# Fitting a minibinder to a phosphoribosyltransferase domain

A surface that mixes hydrophobic side chains with charged groups poses a chemical problem. A binder has to cover the greasy parts closely, yet any polar group it takes out of water needs a new partner. The site considered here, on a phosphoribosyltransferase domain-containing protein from Candidatus Gottesmanbacteria, presents such a mixture, with a tryptophan and several aliphatic residues among acids, bases and exposed backbone.

Target sequence: MFQNRQSAGRQLAERLEEYRNNKETIVLAIPRGGVVVGKGICEELNLPLEAVSVKKLGAPFNPELAIGAVAMGGNRYIDWEMIKRINVDSQYLDPEVKSKLKETEERVKKYKIKLEHLLNFSNFILTDDGVATGATTKAALSVIVNLKITSNKKKKIILAVPVISNEVSRQLEKEVSKLIAIEKALDFGAVGQFYNEFHQIDDKEVVEILEKLRRY

Starting minibinder, 92 residues: DEDSPSSLVRRALDDLEDILDDIGASPADRREFERLRRSYGDADPADLAAAVLRLARRLRRSHLKKALAKHPGMGIRFDNVADLLQRAIFKN

This is the structural model for those sequences.
Amino acid sequence: MFQNRQSAGRQLAERLEEYRNNKETIVLAIPRGGVVVGKGICEELNLPLEAVSVKKLGAPFNPELAIGAVAMGGNRYIDWEMIKRINVDSQYLDPEVKSKLKETEERVKKYKIKLEHLLNFSNFILTDDGVATGATTKAALSVIVNLKITSNKKKKIILAVPVISNEVSRQLEKEVSKLIAIEKALDFGAVGQFYNEFHQIDDKEVVEILEKLRRY
Amino acid sequence: DEDSPSSLVRRALDDLEDILDDIGASPADRREFERLRRSYGDADPADLAAAVLRLARRLRRSHLKKALAKHPGMGIRFDNVADLLQRAIFKN
Repeated sequence: MFQNRQSAGRQLAERLEEYRNNKETIVLAIPRGGVVVGKGICEELNLPLEAVSVKKLGAPFNPELAIGAVAMGGNRYIDWEMIKRINVDSQYLDPEVKSKLKETEERVKKYKIKLEHLLNFSNFILTDDGVATGATTKAALSVIVNLKITSNKKKKIILAVPVISNEVSRQLEKEVSKLIAIEKALDFGAVGQFYNEFHQIDDKEVVEILEKLRRY
Repeated sequence: DEDSPSSLVRRALDDLEDILDDIGASPADRREFERLRRSYGDADPADLAAAVLRLARRLRRSHLKKALAKHPGMGIRFDNVADLLQRAIFKN
């Protein structure tokens, strides 16, 4: 049980000590809650922070049932097994993807995210406040994978989250350079169940954190 | 951006070629890829997409563990190729 998102970020920082003051490392956070976790990491390790704009793709009969996710830069993850299982058709899927991609770009503008600045780094620490299904995480990872960084160093991808579904952890640890999770949960209901304090984070708070920690 | 099945297959073939280079694909696997690539434009895009998808999935199963040591995110790269191909099939 974490006290709050910022405290969870500080605990993660203890496992990321090798990146302290590393000028080639940036923390990328999935908003909105992940930005507060990212704040905890970045303040402790003296690292820059940026957001990754992502949006879930919802099922036609249940918007809360994720059939995938999209992310800034035209990135996407589609759960094709789910698409087949619940028989989603293209007349639903194509407009849903297009609409959600547009929403990701609106958020990029609102948060003043500069994708081109990310090309200057070689180590990417992706964080969130928790990973249940992994849809938004996979879409965010695609952003990082598709970055054509300007460094001649190898790109490193670190997934660092306070809590992750055990099943999703097994899937994702094979995709990243390192996966760090304080808690790997067998029964994962909602992310908030792992926090004593889990208030809603608004856009103003996100923008304020990013302006302070972006440090370009 | 053309989301046509044909355009999706072309992009998937280009991305898969880059993956083949990074995983050091065998001459046999490269020949199979080239055979599929040469049918682009003549073959039905959805049928070609299905064939390329089968190849990509086989290569993922056989090469992913080793490739990840040198290429973080290789599984995501394979999955992106599969996504393009499945979209091409789905739009048919």

All structures and binding outcomes here are a model's predictions, not measurements. Each mutant is made from, and compared with, the best design so far, called the baseline.

## The binder's fifth helix and its approaches

Most starting contacts come from the binder's fifth helix, which runs from the target's Val145 and Glu175 toward its Trp80 and Asp94.

From what the model says, the first mutant, L64F/I76F/Q86I, likely diminishes binding greatly. In the baseline, the binder's Ile76 nestles against target Leu141, Ser142, Val145 and Glu175, and its backbone hydrogen-bonds to Glu175. Binder Gln86 lies against target Trp80, while the binder's loop residue Leu64 only grazes target Glu175. The mutant cannot be placed reliably on the target. A phenyl ring may be too bulky for the space isoleucine fills, but with three mutations at once the cause is uncertain.

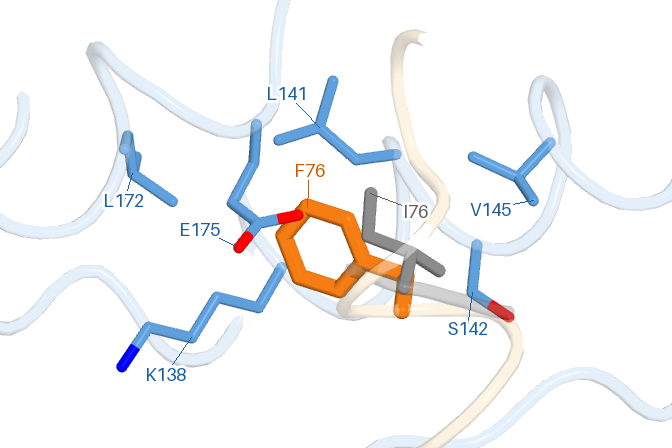
The I76F site, with the old side chain in gray, the new one in orange, and target residues including Leu141, Val145 and Glu175 in blue. These views use one predicted model apiece and draw its polar contacts as dashes; the text follows the consensus of the predictions, so the two can differ.

The R60N/G73Y/D83E mutations are predicted to compromise affinity severely. Binder Arg60, in the third helix, forms a salt bridge with target Glu175, and the binder's loop residue Gly73 bonds to that glutamate backbone to backbone. On the fifth helix, Asp83 hydrogen-bonds to target Trp80. Asparagine removes a charge, tyrosine restricts a flexible backbone, and glutamate moves a carboxylate outward. Any of these could matter, and there is no dependable mutant complex to tell them apart.

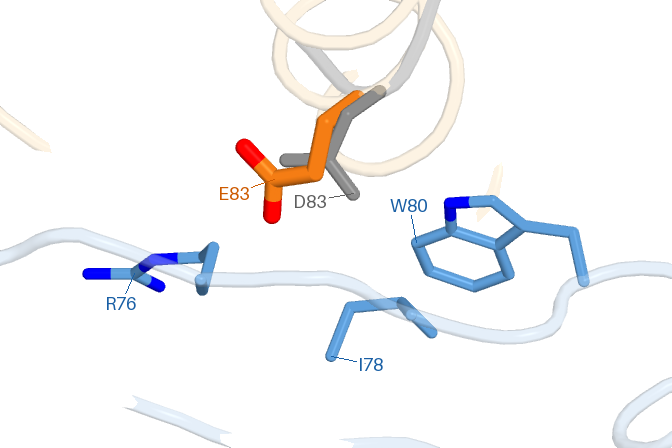
The D83E site with target Arg76, Ile78 and Trp80.

R61D/K70E/I76A pushes modelled binding sharply downward. Binder Arg61, in the third helix, has no lasting target contact, whereas Lys70, in the fourth, bonds through its backbone to target Lys154. The mutant reverses both charges and trims binder residue 76 to a methyl group, and its position on the target becomes uncertain. Lost hydrophobic contact is a plausible cause, though the charge changes could contribute.

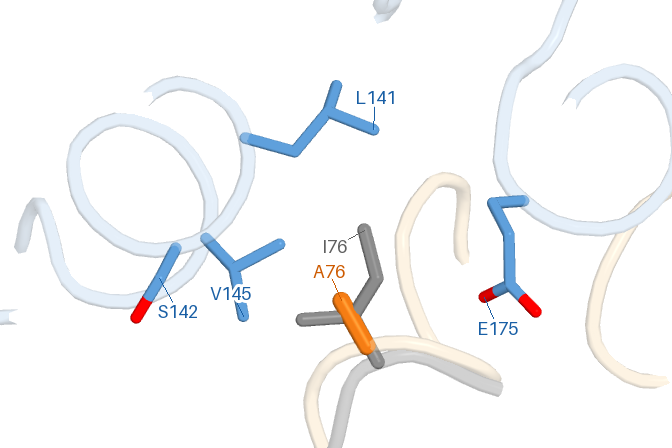
The I76A site with target Leu141, Ser142, Val145 and Glu175.

The predicted outcome for F90M, relative to the baseline, is a gain. Near the end of the fifth helix, Phe90 rests against target Trp80, Ile83, Asp89, Ser90 and Leu93. Methionine keeps all of these except Ile83. Elsewhere, binder Pro72 now meets target Ile157, and binder Asp83 settles against target Trp80. A flexible hydrophobic chain may let the helix seat more comfortably than a rigid ring does. F90M is carried forward.

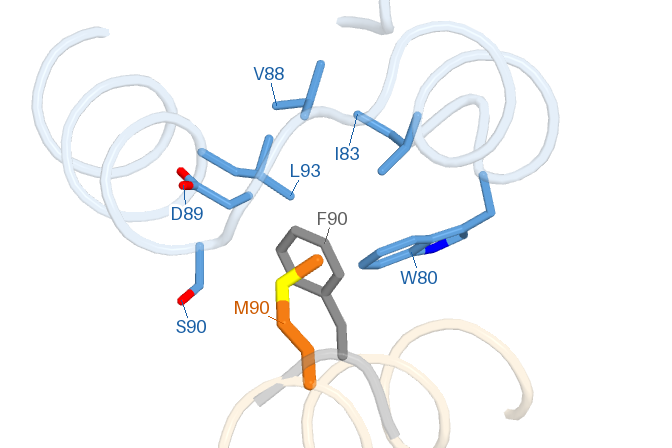
The F90M site with target residues including Trp80, Ile83, Ser90 and Leu93.

For K70E/I76A/M90Y, the computed strength of binding shrinks drastically. Binder Lys70 now only brushes target Lys154, but the binder's Ile76 and Met90 make hydrophobic contacts at opposite ends of the fifth helix. The mutant shortens one and gives the other a rigid ring with a polar tip, and no convincing complex emerges. Disturbing both ends may be too much, although their separate effects are unknown.

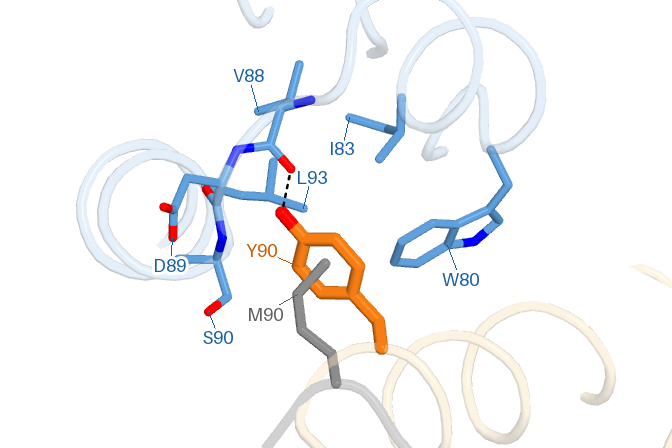
The M90Y site with target residues including Trp80, Val88 and Leu93.

## The target's Leu141 and Val145 patch and nearby Glu175

Next is I76H alone, and the predicted verdict is a large loss. Isoleucine offers a branched hydrocarbon to target Leu141 and Val145. Histidine offers a flat, polar ring whose nitrogens need hydrogen-bond partners, and the model no longer settles on a bound arrangement. This single mutation shows that binder position 76 is sensitive in its own right, probably to both shape and polarity.

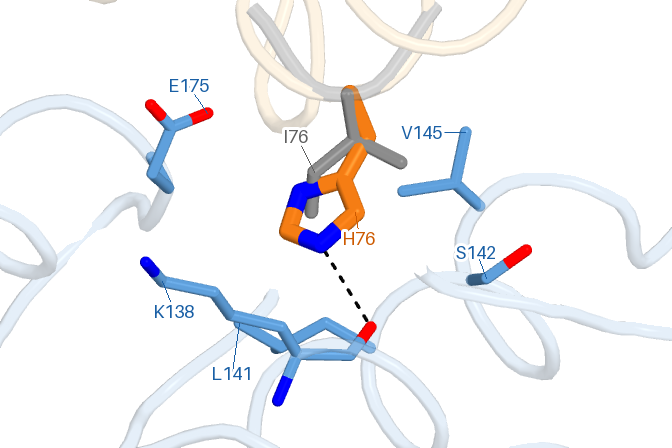
The I76H site with target Lys138, Leu141, Ser142, Val145 and Glu175.

According to the model, P72L/G75A/M90L likely weakens binding a great deal. In the binder's loop, Leu72 keeps proline's contact with target Ile157 and adds a backbone bond to target Lys174. Ala75, at the start of the fifth helix, retains glycine's backbone bond to target Glu175, and further hydrogen bonds form nearby. However, binder Leu90 loses methionine's contacts with target Asp89 and Leu93, and the binder's Leu68, Ile76 and Asp83 each give up some packing. The added hydrogen bonds apparently do not make up for a poorer fit.

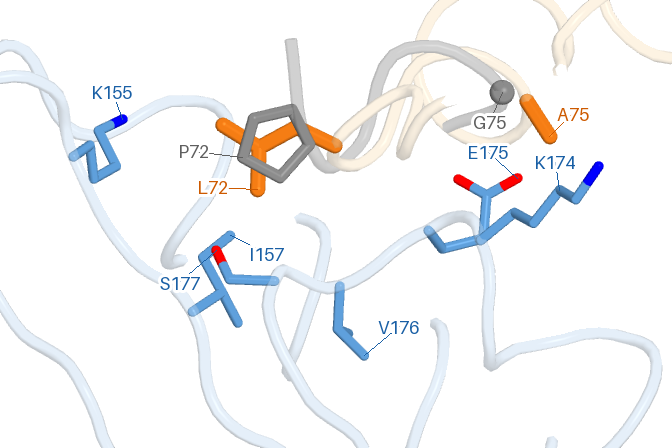
The P72L/G75A sites with target residues including Ile157, Lys174 and Glu175.

The I76K mutation is expected to compromise affinity heavily. Lysine puts a positive charge where isoleucine meets target Leu141 and Val145, and the mutant has no trustworthy placement. Although target Glu175 is close enough to suggest a salt bridge, the likely cost of taking an ammonium group out of water makes lysine a poor match for this patch.

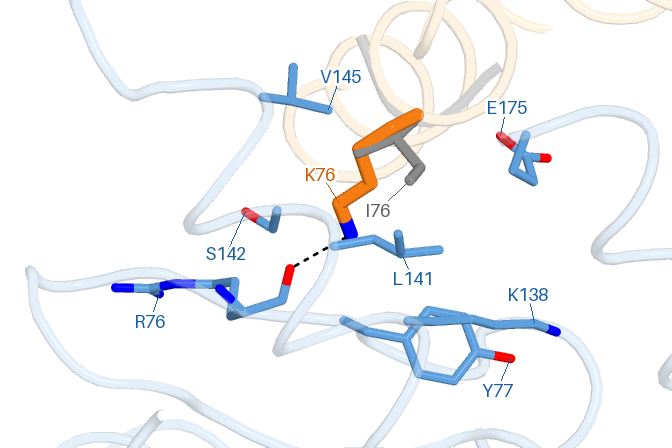
The I76K site with target residues including Lys138, Leu141, Val145 and Glu175.

G75H/D83Q/K91H drives predicted binding far downward. In the baseline, the backbone of binder Gly75 bonds to target Glu175. Binder Asp83 pairs with target Arg76 and hydrogen-bonds to target Trp80, and binder Lys91 pairs with target Asp94. The mutant adds a ring where there was no side chain and largely removes the charges behind both salt bridges. Its bound geometry is unresolved, so crowding and lost charge pairing both remain possible explanations.

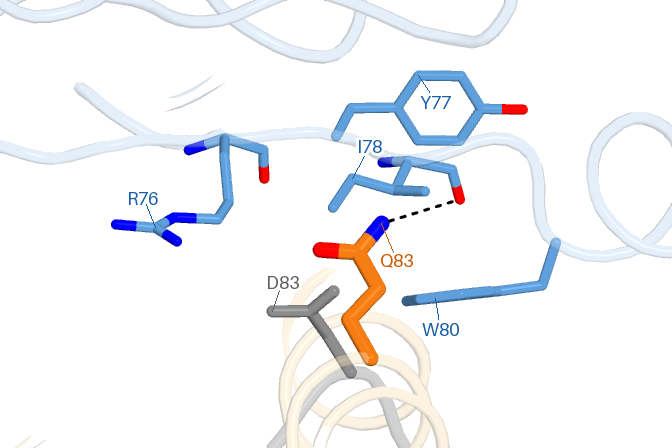
The D83Q site with target Arg76, Tyr77, Ile78 and Trp80.

## The rim of target Trp80 and the opposite end of the interface

For Q86E, the computed outcome against the baseline is a gain. Glutamate is nearly the same size as glutamine and still lies against target Trp80, but it also forms a salt bridge with target Lys84. Adding a complementary charge without changing shape probably explains the benefit, even though binder Pro72 loses touch with target Ile157. The baseline now carries F90M and Q86E.

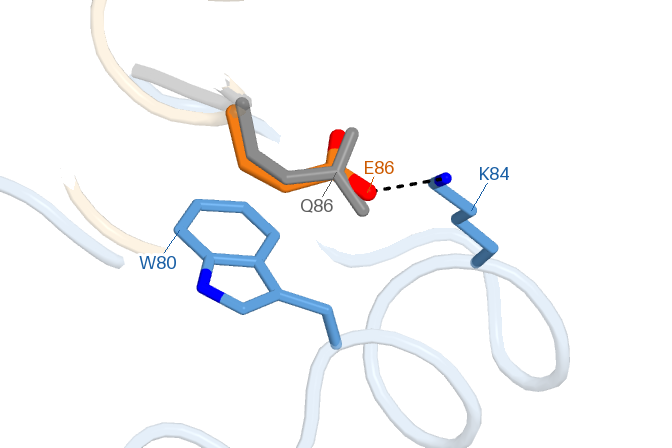
The Q86E site with target Trp80 and Lys84.

For P72R/G75R/N80Q, predicted binding strength shrinks markedly. Binder Arg72 keeps proline's contacts with target Val176 and Ser177, reaches target Glu175, and bonds to the backbone of target Lys174. Gln80, on the fifth helix, preserves asparagine's hydrogen bond to target Asn146. Binder Arg75 leans on target Glu175 but lacks glycine's backbone bond to it. That missing bond may matter, as may the extra positive charge near a lysine-rich stretch of the target.

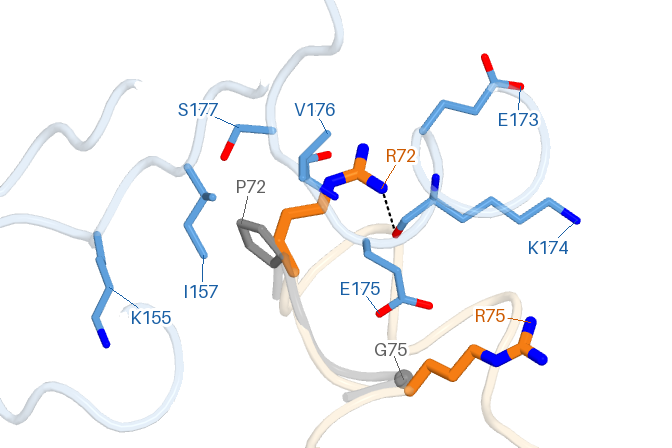
The P72R/G75R sites with target residues including Lys155, Lys174, Glu175 and Ser177.

On L68Y/I76Y/E86D, the model's verdict is a large loss. Binder Leu68, in the fourth helix, ordinarily touches target Lys174 and Glu175. The mutant replaces both it and binder Ile76 with bulky phenols, and shortens the acid that reaches target Lys84. No reliable complex results. This agrees with the other replacements of Ile76, although it does not isolate that position.

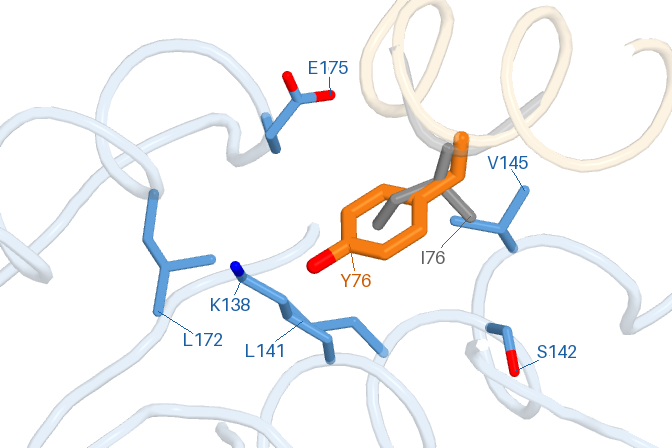
The I76Y site with target residues including Leu141, Val145, Leu172 and Glu175.

The model suggests that P72M/G75K/R87W greatly diminishes binding. In the baseline, binder Pro72 sits against target Val176 and Ser177, and binder Gly75 bonds to target Glu175. Arg87, on the fifth helix, lies along target Trp80 and Arg76, despite sharing the latter's charge. Tryptophan would remove that repulsion, but all three replacements add bulk, which may be hard to accommodate. The mutant's placement is too uncertain to say more.

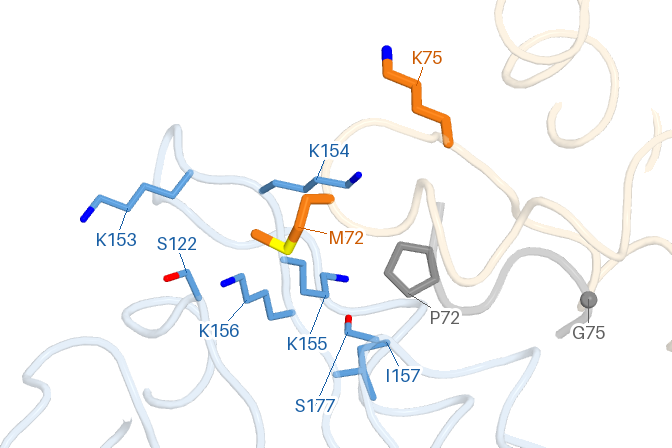
The P72M/G75K sites, with the mutant laid onto the earlier design's pose, beside target residues including Lys154, Lys155, Ile157 and Ser177.

The L68F/D83I/R87E mutations badly compromise predicted affinity. Binder Glu87 gains a salt bridge with target Arg76, but leaves target Trp80 and sits near the like-charged target Asp94. Binder Ile83 touches target Arg76, Tyr77 and Ile78 without aspartate's polar bonds, and binder Phe68 only skims target Glu175. The salt bridge from binder Lys91 to target Asp94 also disappears, while binder Asn80 gains a bond to target Ser142. Resolving one charge conflict seems to be worth little when the surrounding network is disrupted.

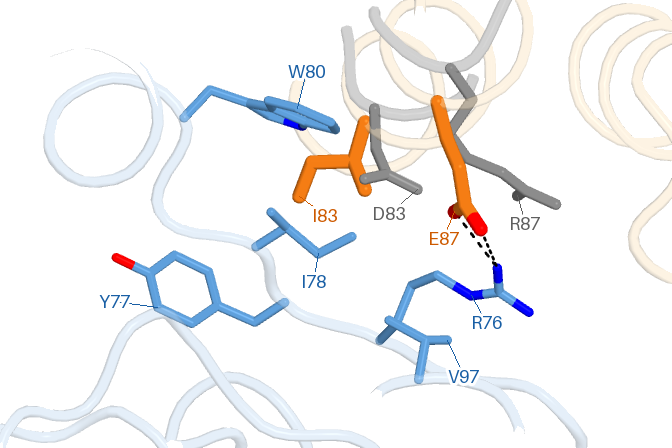
The D83I/R87E sites with target residues including Arg76, Tyr77, Ile78 and Trp80.

By itself, D83A pushes computed binding steeply downward. Alanine touches target Ile78 and Trp80 and bonds to the latter through its backbone, but it cannot pair with target Arg76. Binder Arg87 also loses its contact with that arginine, and binder Ile76 slips off target Val145, among other shifts. The aspartate plausibly helps two positive side chains sit together, steadying the helix as a whole. A new salt bridge from binder Asp18 to target Lys148 does not appear to compensate.

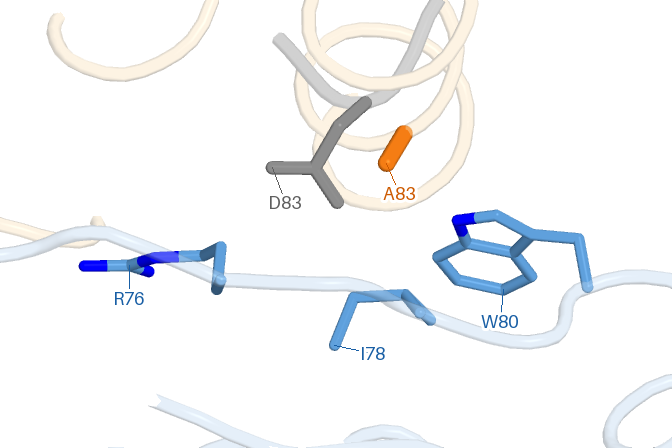
The D83A site with target Arg76, Ile78 and Trp80.

## The binder loop beside target Ile157 and Ser177

The modelled outcome for H63D/P72D/I89L, set against the baseline, is a gain. Binder Asp72 keeps proline's contacts with target Val176 and Ser177 and adds one with target Ile157. It also hydrogen-bonds to the backbones of Ile157 and Ser177 and to the serine's side chain, while binder Leu68 loses contact with target Lys174. Binder positions 63, in a loop, and 89, on the fifth helix, make no persistent target contact before or after. Asp72 is a tempting explanation, but this mutant cannot assign the credit. All three mutations enter the baseline.

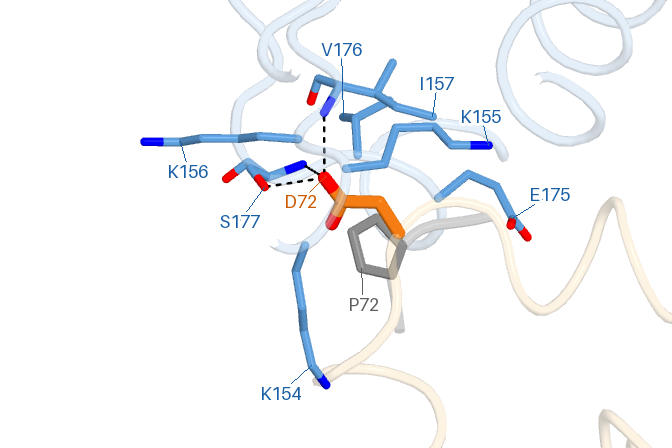
The P72D site with target residues including Lys155, Ile157, Val176 and Ser177.

For the reversion D72P, predicted binding strength persists at about the same level. Proline still touches target Val176 and Ser177 but gives up aspartate's hydrogen bonds and its contact with target Ile157. Those bonds therefore seem to add little overall, perhaps because they only replace bonds to water. The preceding gain may owe something to H63D or I89L, though the contacts do not explain how. The baseline keeps Asp72.

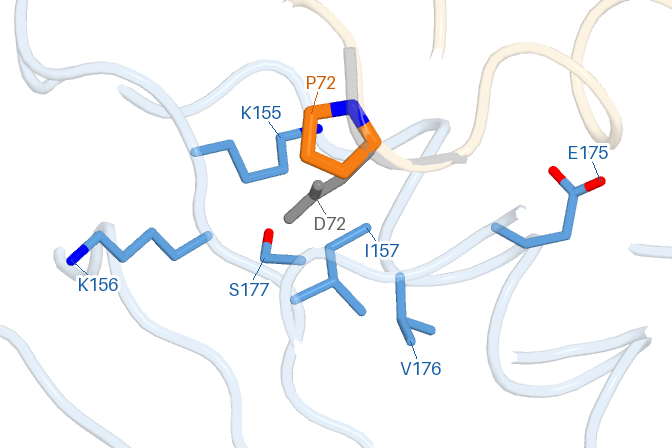
The D72P site with target residues including Ile157, Val176 and Ser177.

For D72S/D83A/M90Q, the computed verdict is a large loss. Binder Ser72 still touches target Ile157 and bonds to target Ser177. Binder Ala83, however, has no salt bridge and hardly reaches target Ile78 and Trp80, and binder Arg87 again parts from target Arg76. Binder Gln90 bonds to the backbone of target Val88 but loses methionine's contacts with target Asp89 and Leu93. Given its earlier effect alone, D83A could account for much of this decline.

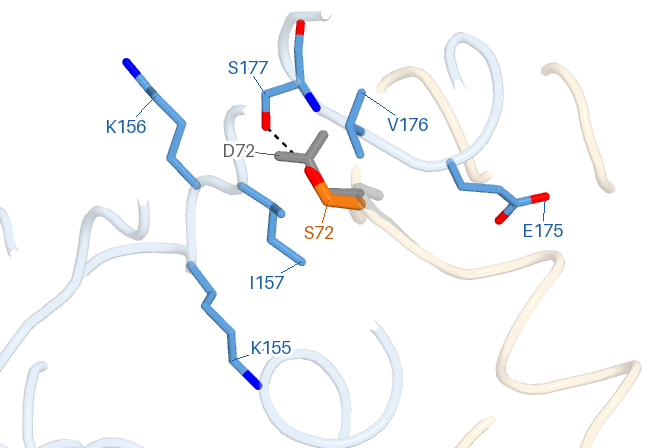
The D72S site with target residues including Ile157, Val176 and Ser177.

## The interface as a whole

The best design carries H63D/P72D/Q86E/I89L/F90M. Its interface is modelled with confidence, and it is predicted to bind far better than the starting design.

Final sequence: DEDSPSSLVRRALDDLEDILDDIGASPADRREFERLRRSYGDADPADLAAAVLRLARRLRRSDLKKALAKHDGMGIRFDNVADLLERALMKN

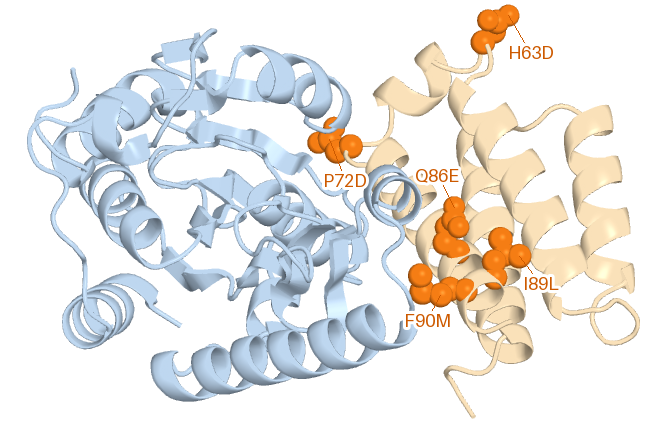
The whole final complex, with the target in pale blue, the binder in pale orange, and side chains that differ from the start as orange spheres.

The predictions favor a binder helix with a hydrophobic side chain at each end. At position 76 they favor isoleucine against target Leu141 and Val145. Histidine and lysine are each very costly alone, and alanine, phenylalanine and tyrosine appear only in combinations that fare poorly. At position 90, beside target Trp80 and Leu93, methionine is preferred to phenylalanine, while leucine, tyrosine and glutamine occur only in losing combinations.

Between these ends, the predictions favor acids facing the target's bases: binder Asp83 for target Arg76 and binder Glu86 for target Lys84, both also touching target Trp80. Single mutations support each choice. The binder's Gly73, Gly75, Arg87 and Lys91 are sensible to keep, though they are only ever changed alongside other residues. Binder position 72 accepts aspartate or proline about equally.

For predicted affinity, the main things to avoid are a polar or charged residue at binder position 76, removal of the acid at 83 and, less certainly, any side chain at 75. A new hydrogen bond or salt bridge looks most useful when the packing and charge pairs around it stay intact.